Questions about a binder for a fungal reverse transcriptase RNase H-like domain

What does the binder cover? The target is the reverse transcriptase RNase H-like domain-containing protein of the fungus Austropuccinia psidii MF-1, and the sequence used here may be a single domain of it. The covered surface centres on a β-strand rich in greasy and aromatic residues. Positively charged side chains lie at one end, and a tryptophan and the chain's first residue lie towards the other.

What is the binder? It is a minibinder of 71 residues, whose own strand pairs with that target strand while helices and a loop close in around it. Every structure and every binding outcome below comes from computation, and none has been measured.

Target sequence: MLAEFEFPFKLYIDAAFSQGLRAALHQRQTVYCEPREWVICYISRKLKDSNASYGKTQTELLCLVWALEKLNYYLEGPVFEVYTDYTGLKSLLNMKTTNRHMLMWQIAIQDYGGNMTIIYK

Starting binder sequence: NPPVTLVSAKTVEEAIARFEAMSEEEQKKTVFPIGDKDKGSAPAKISKTPDGDIIVKFPRKYQKGFADLLQ

How does the starting binder hold on? In the model, binder residues I54, V56 and F58 form backbone-to-backbone hydrogen bonds with target S44, Y42 and I40. Binder D51 and D53 form salt bridges with target R45 and K70. Binder V12, I16 and L70 rest on target Y42, and binder K61 reaches target E4 and W38. This is the first working design, and each variant is compared with the working design of its moment.

1. Would D51R/I54T/Q63N tighten or loosen the grip on the target? Loosen it, by a large predicted margin, so the working design stays. D51, in a loop, bridges target R45 and K70; R51 pairs with target E69 instead, and the whole binder shifts. T54, in the strand, keeps its backbone bond to S44, while N63, in a later loop, loses Q63's contact with R36. Reversing the charge beside two basic residues is a likely contributor, though the three changes are not separated.

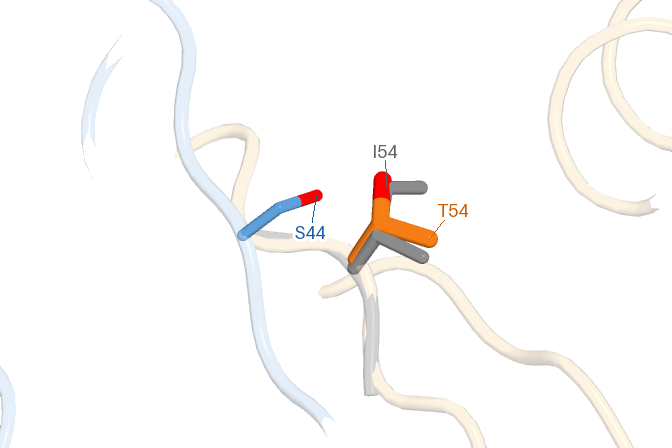
Close-up of I54T beside target S44, with the old side chain gray, the new one orange and the target blue. Throughout, dashed lines are the polar contacts of just the one model drawn; the text counts only contacts that most of the models share.

2. Give me a call on I16V/E20K/Q63E: keep, cut, or indifferent? Indifferent; predicted binding is about flat, and the working design stays. In helix 1, V16 only grazes target Y42, where I16 sat firmly, and K20 gives up E20's salt bridge with K46. In the loop, E63 gains a salt bridge with target R36 and touches W38. Perhaps the new charge pair offsets the losses in the helix.

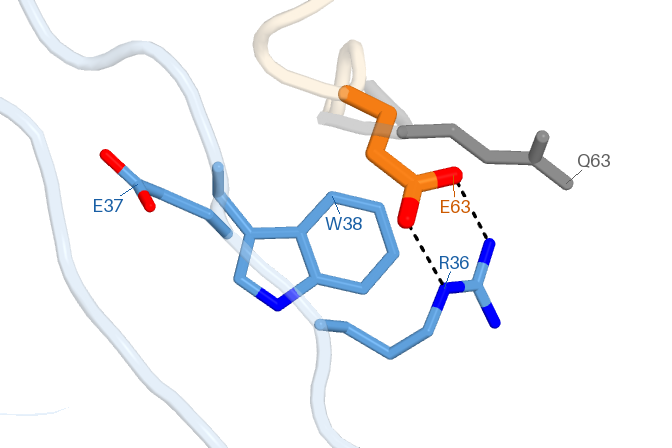
Close-up of Q63E with target R36, E37 and W38.

3. Up, down, or flat: binding after F58M/Q63R? Far down, as modelled, and the working design is unchanged. F58, in the strand, covers target V39 and C41 and shares a backbone bond with I40; M58 keeps only V39. R63, in the loop, grazes W38 and I40 and no longer rests on R36, which carries the same charge. The binder also shifts, and K61 loses both E4 and W38. Losing the aromatic ring may matter, but the pair is untested separately.

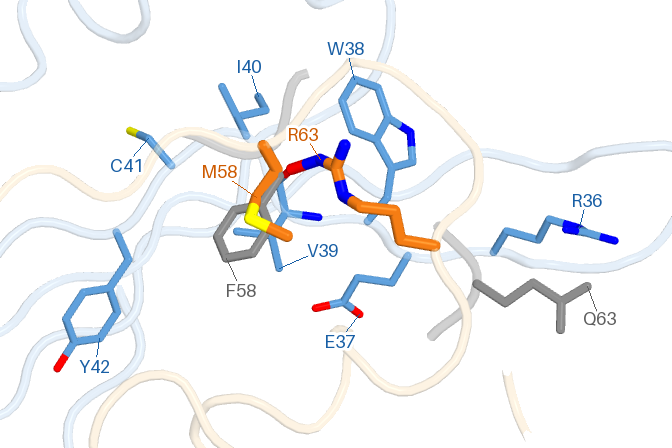
Close-up of F58M and Q63R with target R36, E37, W38, V39, I40, C41 and Y42.

4. I hope you don't mind my asking, but does V56D/K61R/L70E reduce how well the binder holds onto the target? Yes, the computed hold is greatly reduced, and the working design stays. V56, in the strand, and L70, in helix 3, both lie against target Y42, with L70 also on A24 and H26. K61, in the loop, meets E4 and W38. The model gives no trustworthy placement for the variant, so its contacts can't be read. Two new acids at greasy positions are a plausible cause.

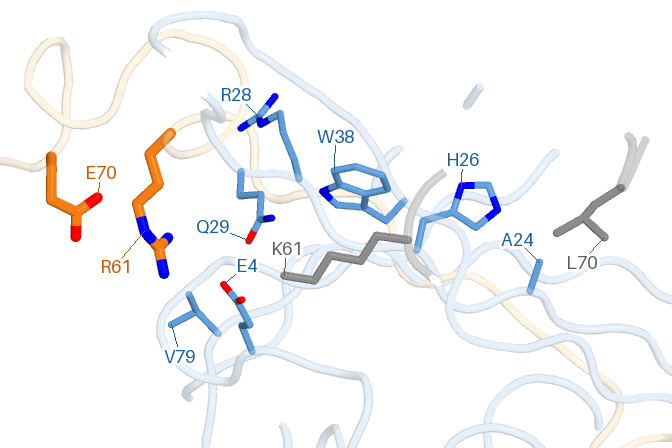
Close-up of K61R and L70E, the variant laid onto the earlier design's pose, with target E4, A24, H26, R28, Q29, W38 and V79.

5. Label the E20M/I54V/Y62F variant as gain, loss, or neutral with respect to binding. Loss, a plain one by prediction, and the working design stands. M20, in helix 1, cannot keep E20's salt bridge with target K46. V54, in the strand, retains the backbone bond to S44, and F62, in the loop, still grazes W38 and V39. K61 also loses its bridge to E4. The missing charge pairs may contribute, but E20K lost the same K46 bridge in a variant that came out flat.

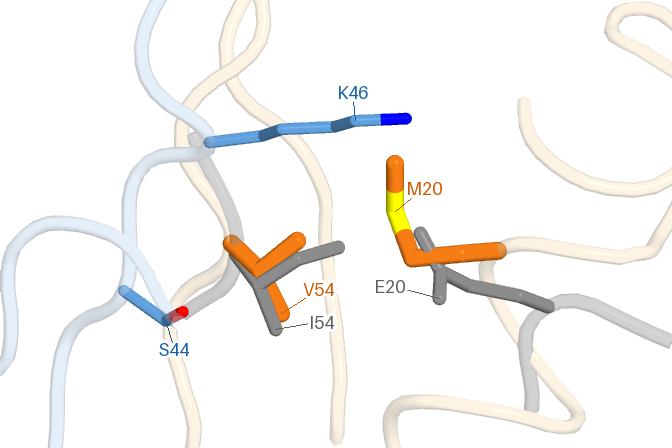
Close-up of E20M and I54V with target S44 and K46.

6. Would I16V/D53Y/K61V tighten or loosen the grip on the target? Loosen it, heavily, according to the model; nothing is carried forward. D53, in the strand, is the busiest residue here: it bridges target R45 and K70 and hydrogen-bonds to W66. I16 touches Y42 from helix 1, and K61 meets E4 and W38 from the loop. The variant has no dependable pose to compare. Tyrosine lacks the negative charge that suits R45 and K70, a likely part of the problem.

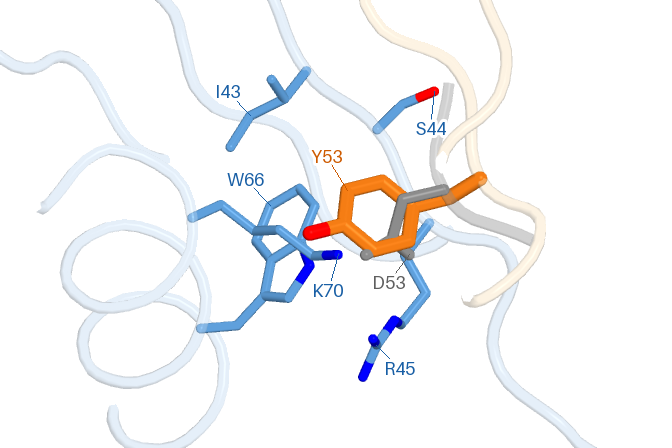
Close-up of D53Y, the variant laid onto the earlier design's pose, with target I43, S44, R45, W66 and K70.

7. Give me a call on D53S/I55E/Y62R: keep, cut, or indifferent? Cut; binding is predicted to worsen greatly, and the working design remains. S53 removes the strand's charge partner for target R45 and K70. E55 puts an acid where I55 covers I43, and R62 replaces a loop tyrosine that grazes E37, W38 and V39. Again the model settles on no reliable placement. Lost charge at 53 and added charge at 55 both look unfavourable, but their shares are unknown.

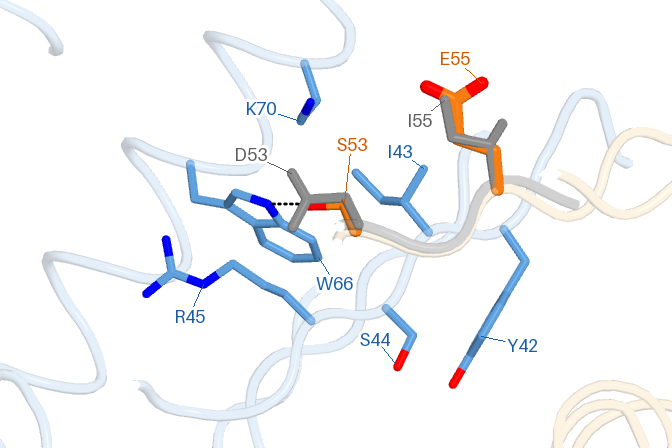
Close-up of D53S and I55E with target Y42, I43, S44, R45, W66 and K70.

8. Up, down, or flat: binding after R60G/K64R? Up, plainly, in the prediction, so both changes enter the working design. Both sit in the loop after the strand. R60 has no lasting target contact, and G60 just brushes V39. K64 has a backbone bond to E37; R64 gives that up and lightly touches H26, E37 and V39. Meanwhile Y62 gains a backbone bond with V39, which may help offset the loss. The contacts don't show which change matters more.

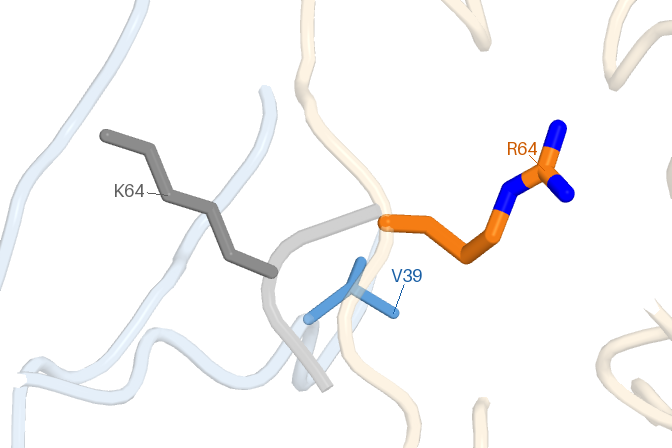
Close-up of K64R, the old binder laid onto the new pose, with target V39.

9. I hope you don't mind my asking, but does K57P/K61P/Y62F reduce how well the binder holds onto the target? Yes, the hold is expected to drop sharply, and the working design stays. P57, in the strand, still grazes target I40 and C41. P61, in the loop, touches M1 as well as W38, but F62 loses the backbone bond to V39 that Y62 had. L69 also leaves V39. Proline has no backbone NH to offer, which can disturb a strand, so K57P is a suspect.

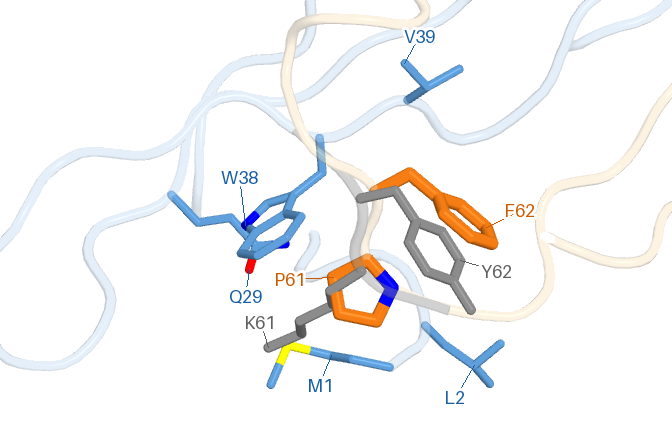
Close-up of K61P and Y62F with target M1, L2, Q29, W38 and V39.

10. Label the P59L/Y62F variant as gain, loss, or neutral with respect to binding. Gain, a plain one on the computed ranking, and both changes are carried forward. In the loop, P59 touches nothing on the target, while L59 grazes M1. F62 keeps Y62's backbone bond to V39, so the hydroxyl seems dispensable here. In helix 3, F66 gains contact with D14, though L69 loses V39. Y62F also appeared in two weaker variants, so its value seems to depend on its companions.

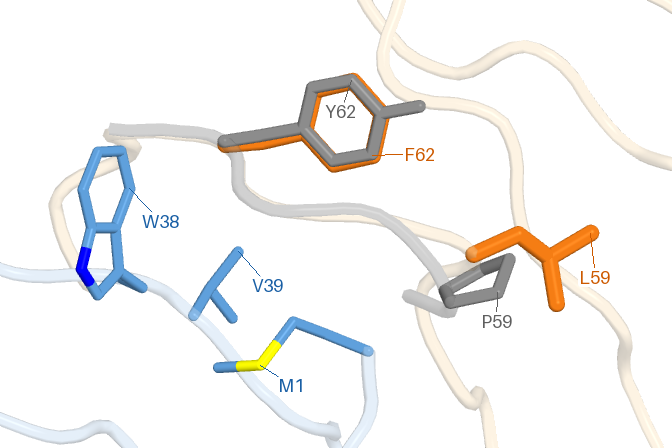
Close-up of P59L and Y62F with target M1, W38 and V39.

11. Would K61V/F66W tighten or loosen the grip on the target? Loosen it, by a wide predicted margin; the working design is kept. F66, in helix 3, nestles against target Y12, D14, A24 and Y42, and W66 has no lasting contact at all. V61, in the loop, still touches W38 but loses M1 and the salt bridge with E4. F62's backbone bond to V39 goes too. Tryptophan may simply be too large for the site that holds F66.

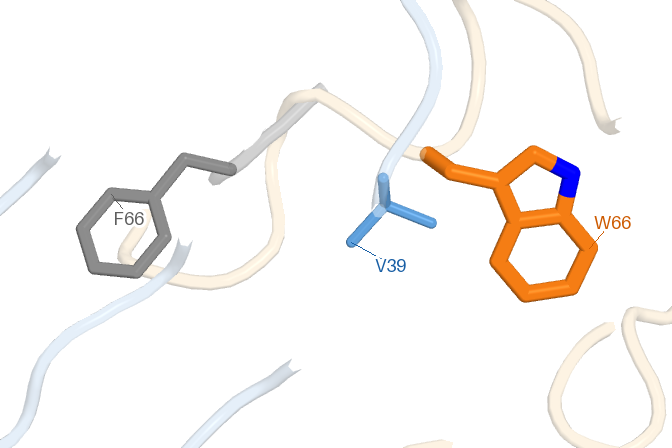
Close-up of F66W, the old binder laid onto the new pose, with target V39.

12. Give me a call on K37P/K61P: keep, cut, or indifferent? Cut; binding is predicted to worsen, and the working design stays. Residue 37, in a loop, has no lasting target contact before or after. P61 keeps W38 but drops M1 and the E4 salt bridge, as an uncharged side chain must. F62 exchanges its backbone bond to V39 for contact with W38, and Q63 and R64 each lose a contact. Those losses fit the result, without assigning it to either proline.

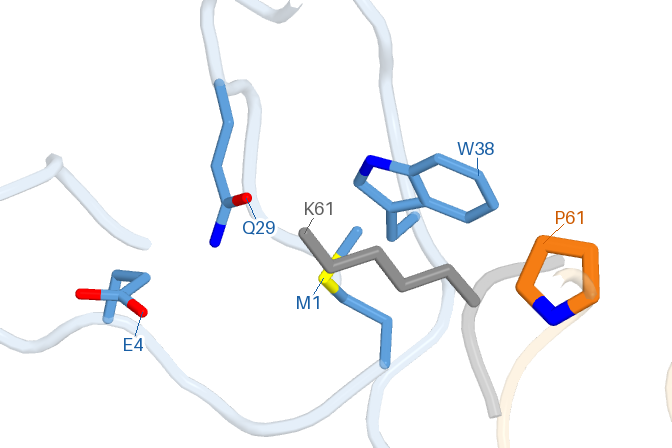
Close-up of K61P with target M1, E4, Q29 and W38.

13. Up, down, or flat: binding after K57P/K61P? Down, and steeply, by computation, leaving the working design as it was. P57 grazes strand residues I40 and C41, much as K57 does, but no longer Y74. P61 again holds W38 without M1 or E4. In helix 3, F66 loses D14 and A24, and L70 loses R22. K57P has now accompanied K61P in two large losses, which hints that proline suits this strand poorly.

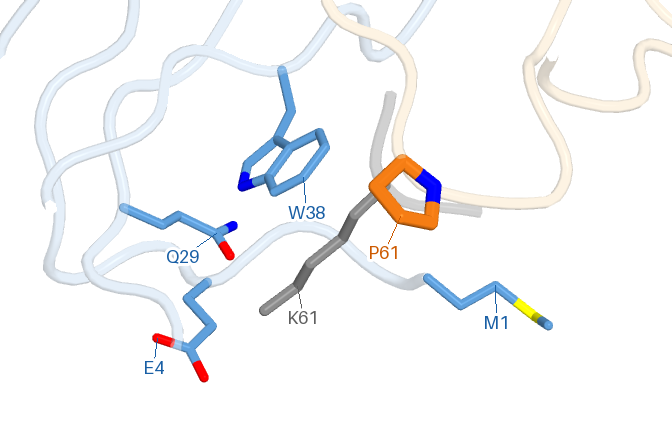
Close-up of K61P, drawn with target M1, E4, Q29 and W38.

14. I hope you don't mind my asking, but does R18K/K61P/D68E reduce how well the binder holds onto the target? Yes, the modelled hold is plainly weaker, and the working design is retained. K18, in helix 1, and E68, in helix 3, keep their predecessors' charges and, like them, have no lasting target contact. P61 keeps W38 but loses M1 and E4. F66 also loses D14 and A24, and R64 loses V39. The thinner contact around F66 may explain part of the drop.

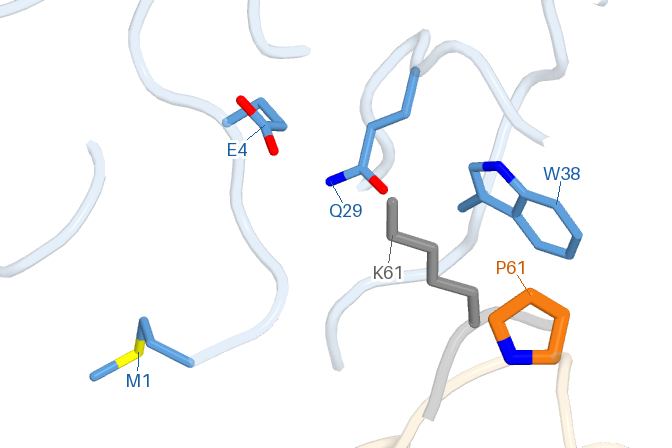
Close-up of K61P in this variant, with target M1, E4, Q29 and W38.

15. Label the D53Q/F58I/F62N variant as gain, loss, or neutral with respect to binding. Loss, a large one in the prediction, and nothing is carried forward. D53 bridges target R45 and K70, F58 covers V39, I40 and C41 from the same strand, and F62 holds V39 from the loop. With all three changed, the model offers no reliable pose. Glutamine is polar but uncharged, so it cannot replace D53's salt bridges, a likely part of the loss.

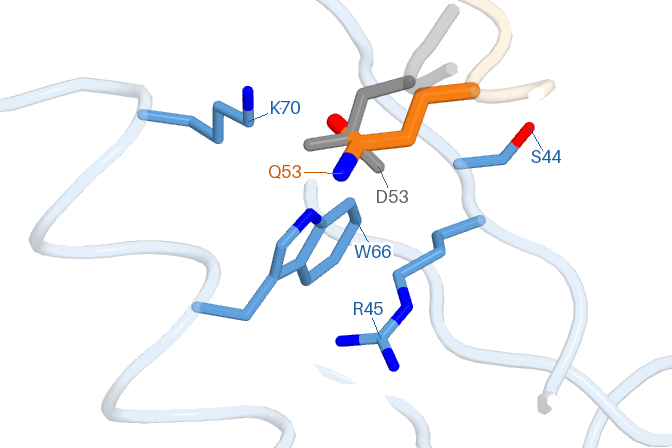
Close-up of D53Q with target S44, R45, W66 and K70.

16. Would K57R/F62N/R64S tighten or loosen the grip on the target? Loosen it, plainly, the model suggests, so the working design stays. R57, in the strand, still brushes I40 and C41. In the loop, N62 touches W38 and V39 but loses the backbone bond to V39, and S64 lets go of V39 entirely. F66 and L70 pick up contacts, yet K61 loses E4. Replacing a greasy ring with a polar side chain beside W38 and V39 may weaken this corner.

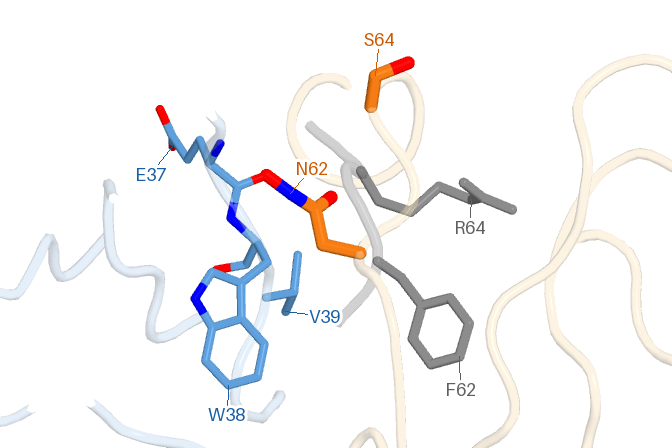
Close-up of F62N and R64S with target E37, W38 and V39.

17. Give me a call on E13K/P33R/K61P: keep, cut, or indifferent? Keep; binding is predicted to improve plainly, and all three changes join the working design. In helix 1, E13 only grazes R22 and Y42, and K13 grazes Q19 instead. R33, in strand 2, has no lasting target contact. P61 loses the E4 salt bridge but this time holds both M1 and W38, while F66 gains I13 and A23. That broader greasy contact may help, though no single change can claim the gain.

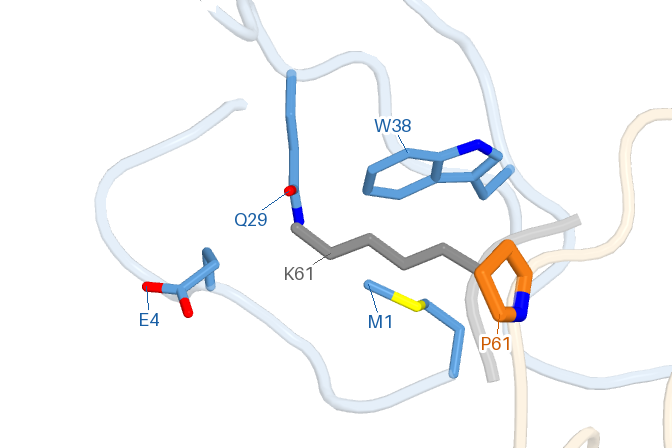
Close-up of K61P in this variant, drawn with target M1, E4, Q29 and W38.

18. Up, down, or flat: binding after V4I/D51E? Flat, or close to it, by prediction, and the working design stays. Residue 4, in a loop, has no lasting target contact in either form. E51 keeps the salt bridge with target K70 but loses the one with R45, and D53 loses its contact with W66. Keeping the negative charge probably explains why so little changes.

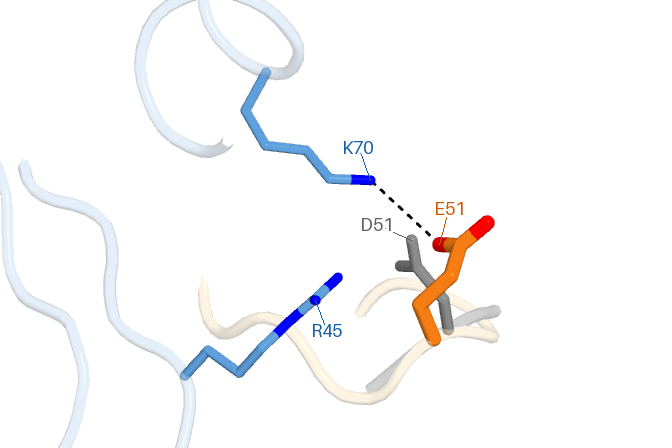
Close-up of D51E with target R45 and K70.

19. I hope you don't mind my asking, but does Q63K/G65T/L69W reduce how well the binder holds onto the target? Yes, the hold is predicted to be plainly reduced, and the working design stands. K63, in the loop, still touches W38, and T65 grazes H26 and Y42. In helix 3, L69 covers V39 and Y42, while W69 meets R22 and Y42. I16 and V56 both lose Y42. The bulkier tryptophan may crowd that shared tyrosine, but the changes are not separated.

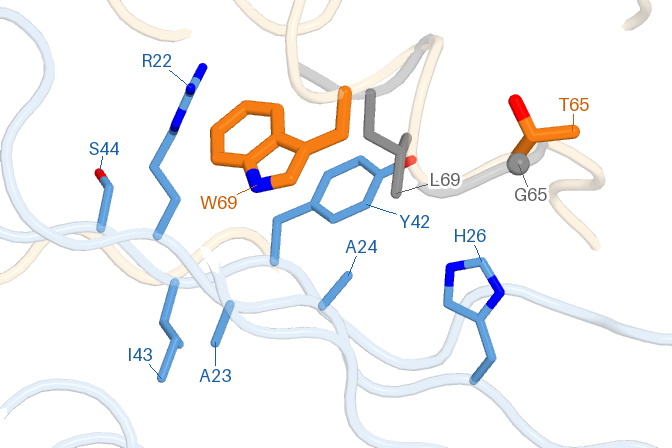
Close-up of G65T and L69W with target R22, A23, A24, H26, Y42, I43 and S44.

Which design comes out best? The E13K/P33R/K61P variant, which also carries R60G, K64R, P59L and Y62F from earlier. It is predicted to bind far better than the start.

Best binder sequence: NPPVTLVSAKTVKEAIARFEAMSEEEQKKTVFRIGDKDKGSAPAKISKTPDGDIIVKFLGPFQRGFADLLQ

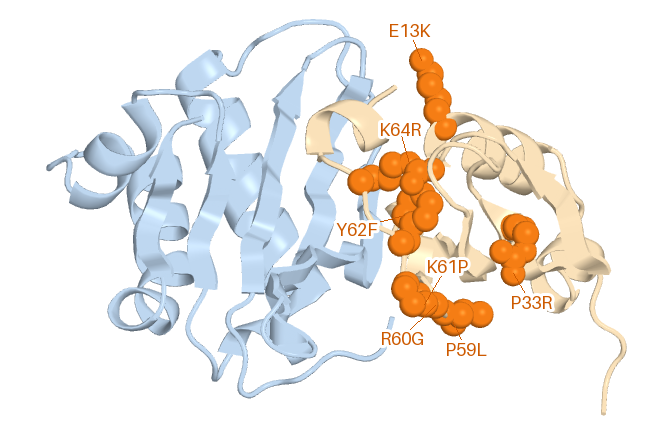
The whole final complex, target pale blue and binder pale orange, with the side chains that differ from the start shown as orange spheres.

What does this target want from a binder? The predictions favor a strand that pairs with target I40, Y42 and S44, through binder F58, V56 and I54. Position 58 seems to want its phenylalanine, since methionine and isoleucine both appear in large losses. Positions 55 and 56 face I43 and Y42 and look best kept greasy; acids there accompany large losses.

Where does charge belong? At binder 51 and 53, near target R45 and K70. Aspartate or glutamate serves at 51, while arginine there accompanies a large loss. At 53, tyrosine, serine and glutamine all appear in large losses, so aspartate is the safest choice. E20's bridge to K46 looks helpful but not essential.

What suits the loop and helix 3? An aromatic at 62, beside W38 and V39, although Y62F fared differently with different partners. Phenylalanine at 66 and leucine at 69 and 70 fill the greasy contacts, and the larger or charged replacements tried there came with losses. Proline at 61 is conditional: it appears in one gain and several losses, so the charge pair with E4 can be given up only in the right setting.

What should be avoided? Proline at 57, positive charge at 51, and acids on the greasy face. Nearly all these changes were tried in company, so each lesson is a lead to test alone, not a settled rule.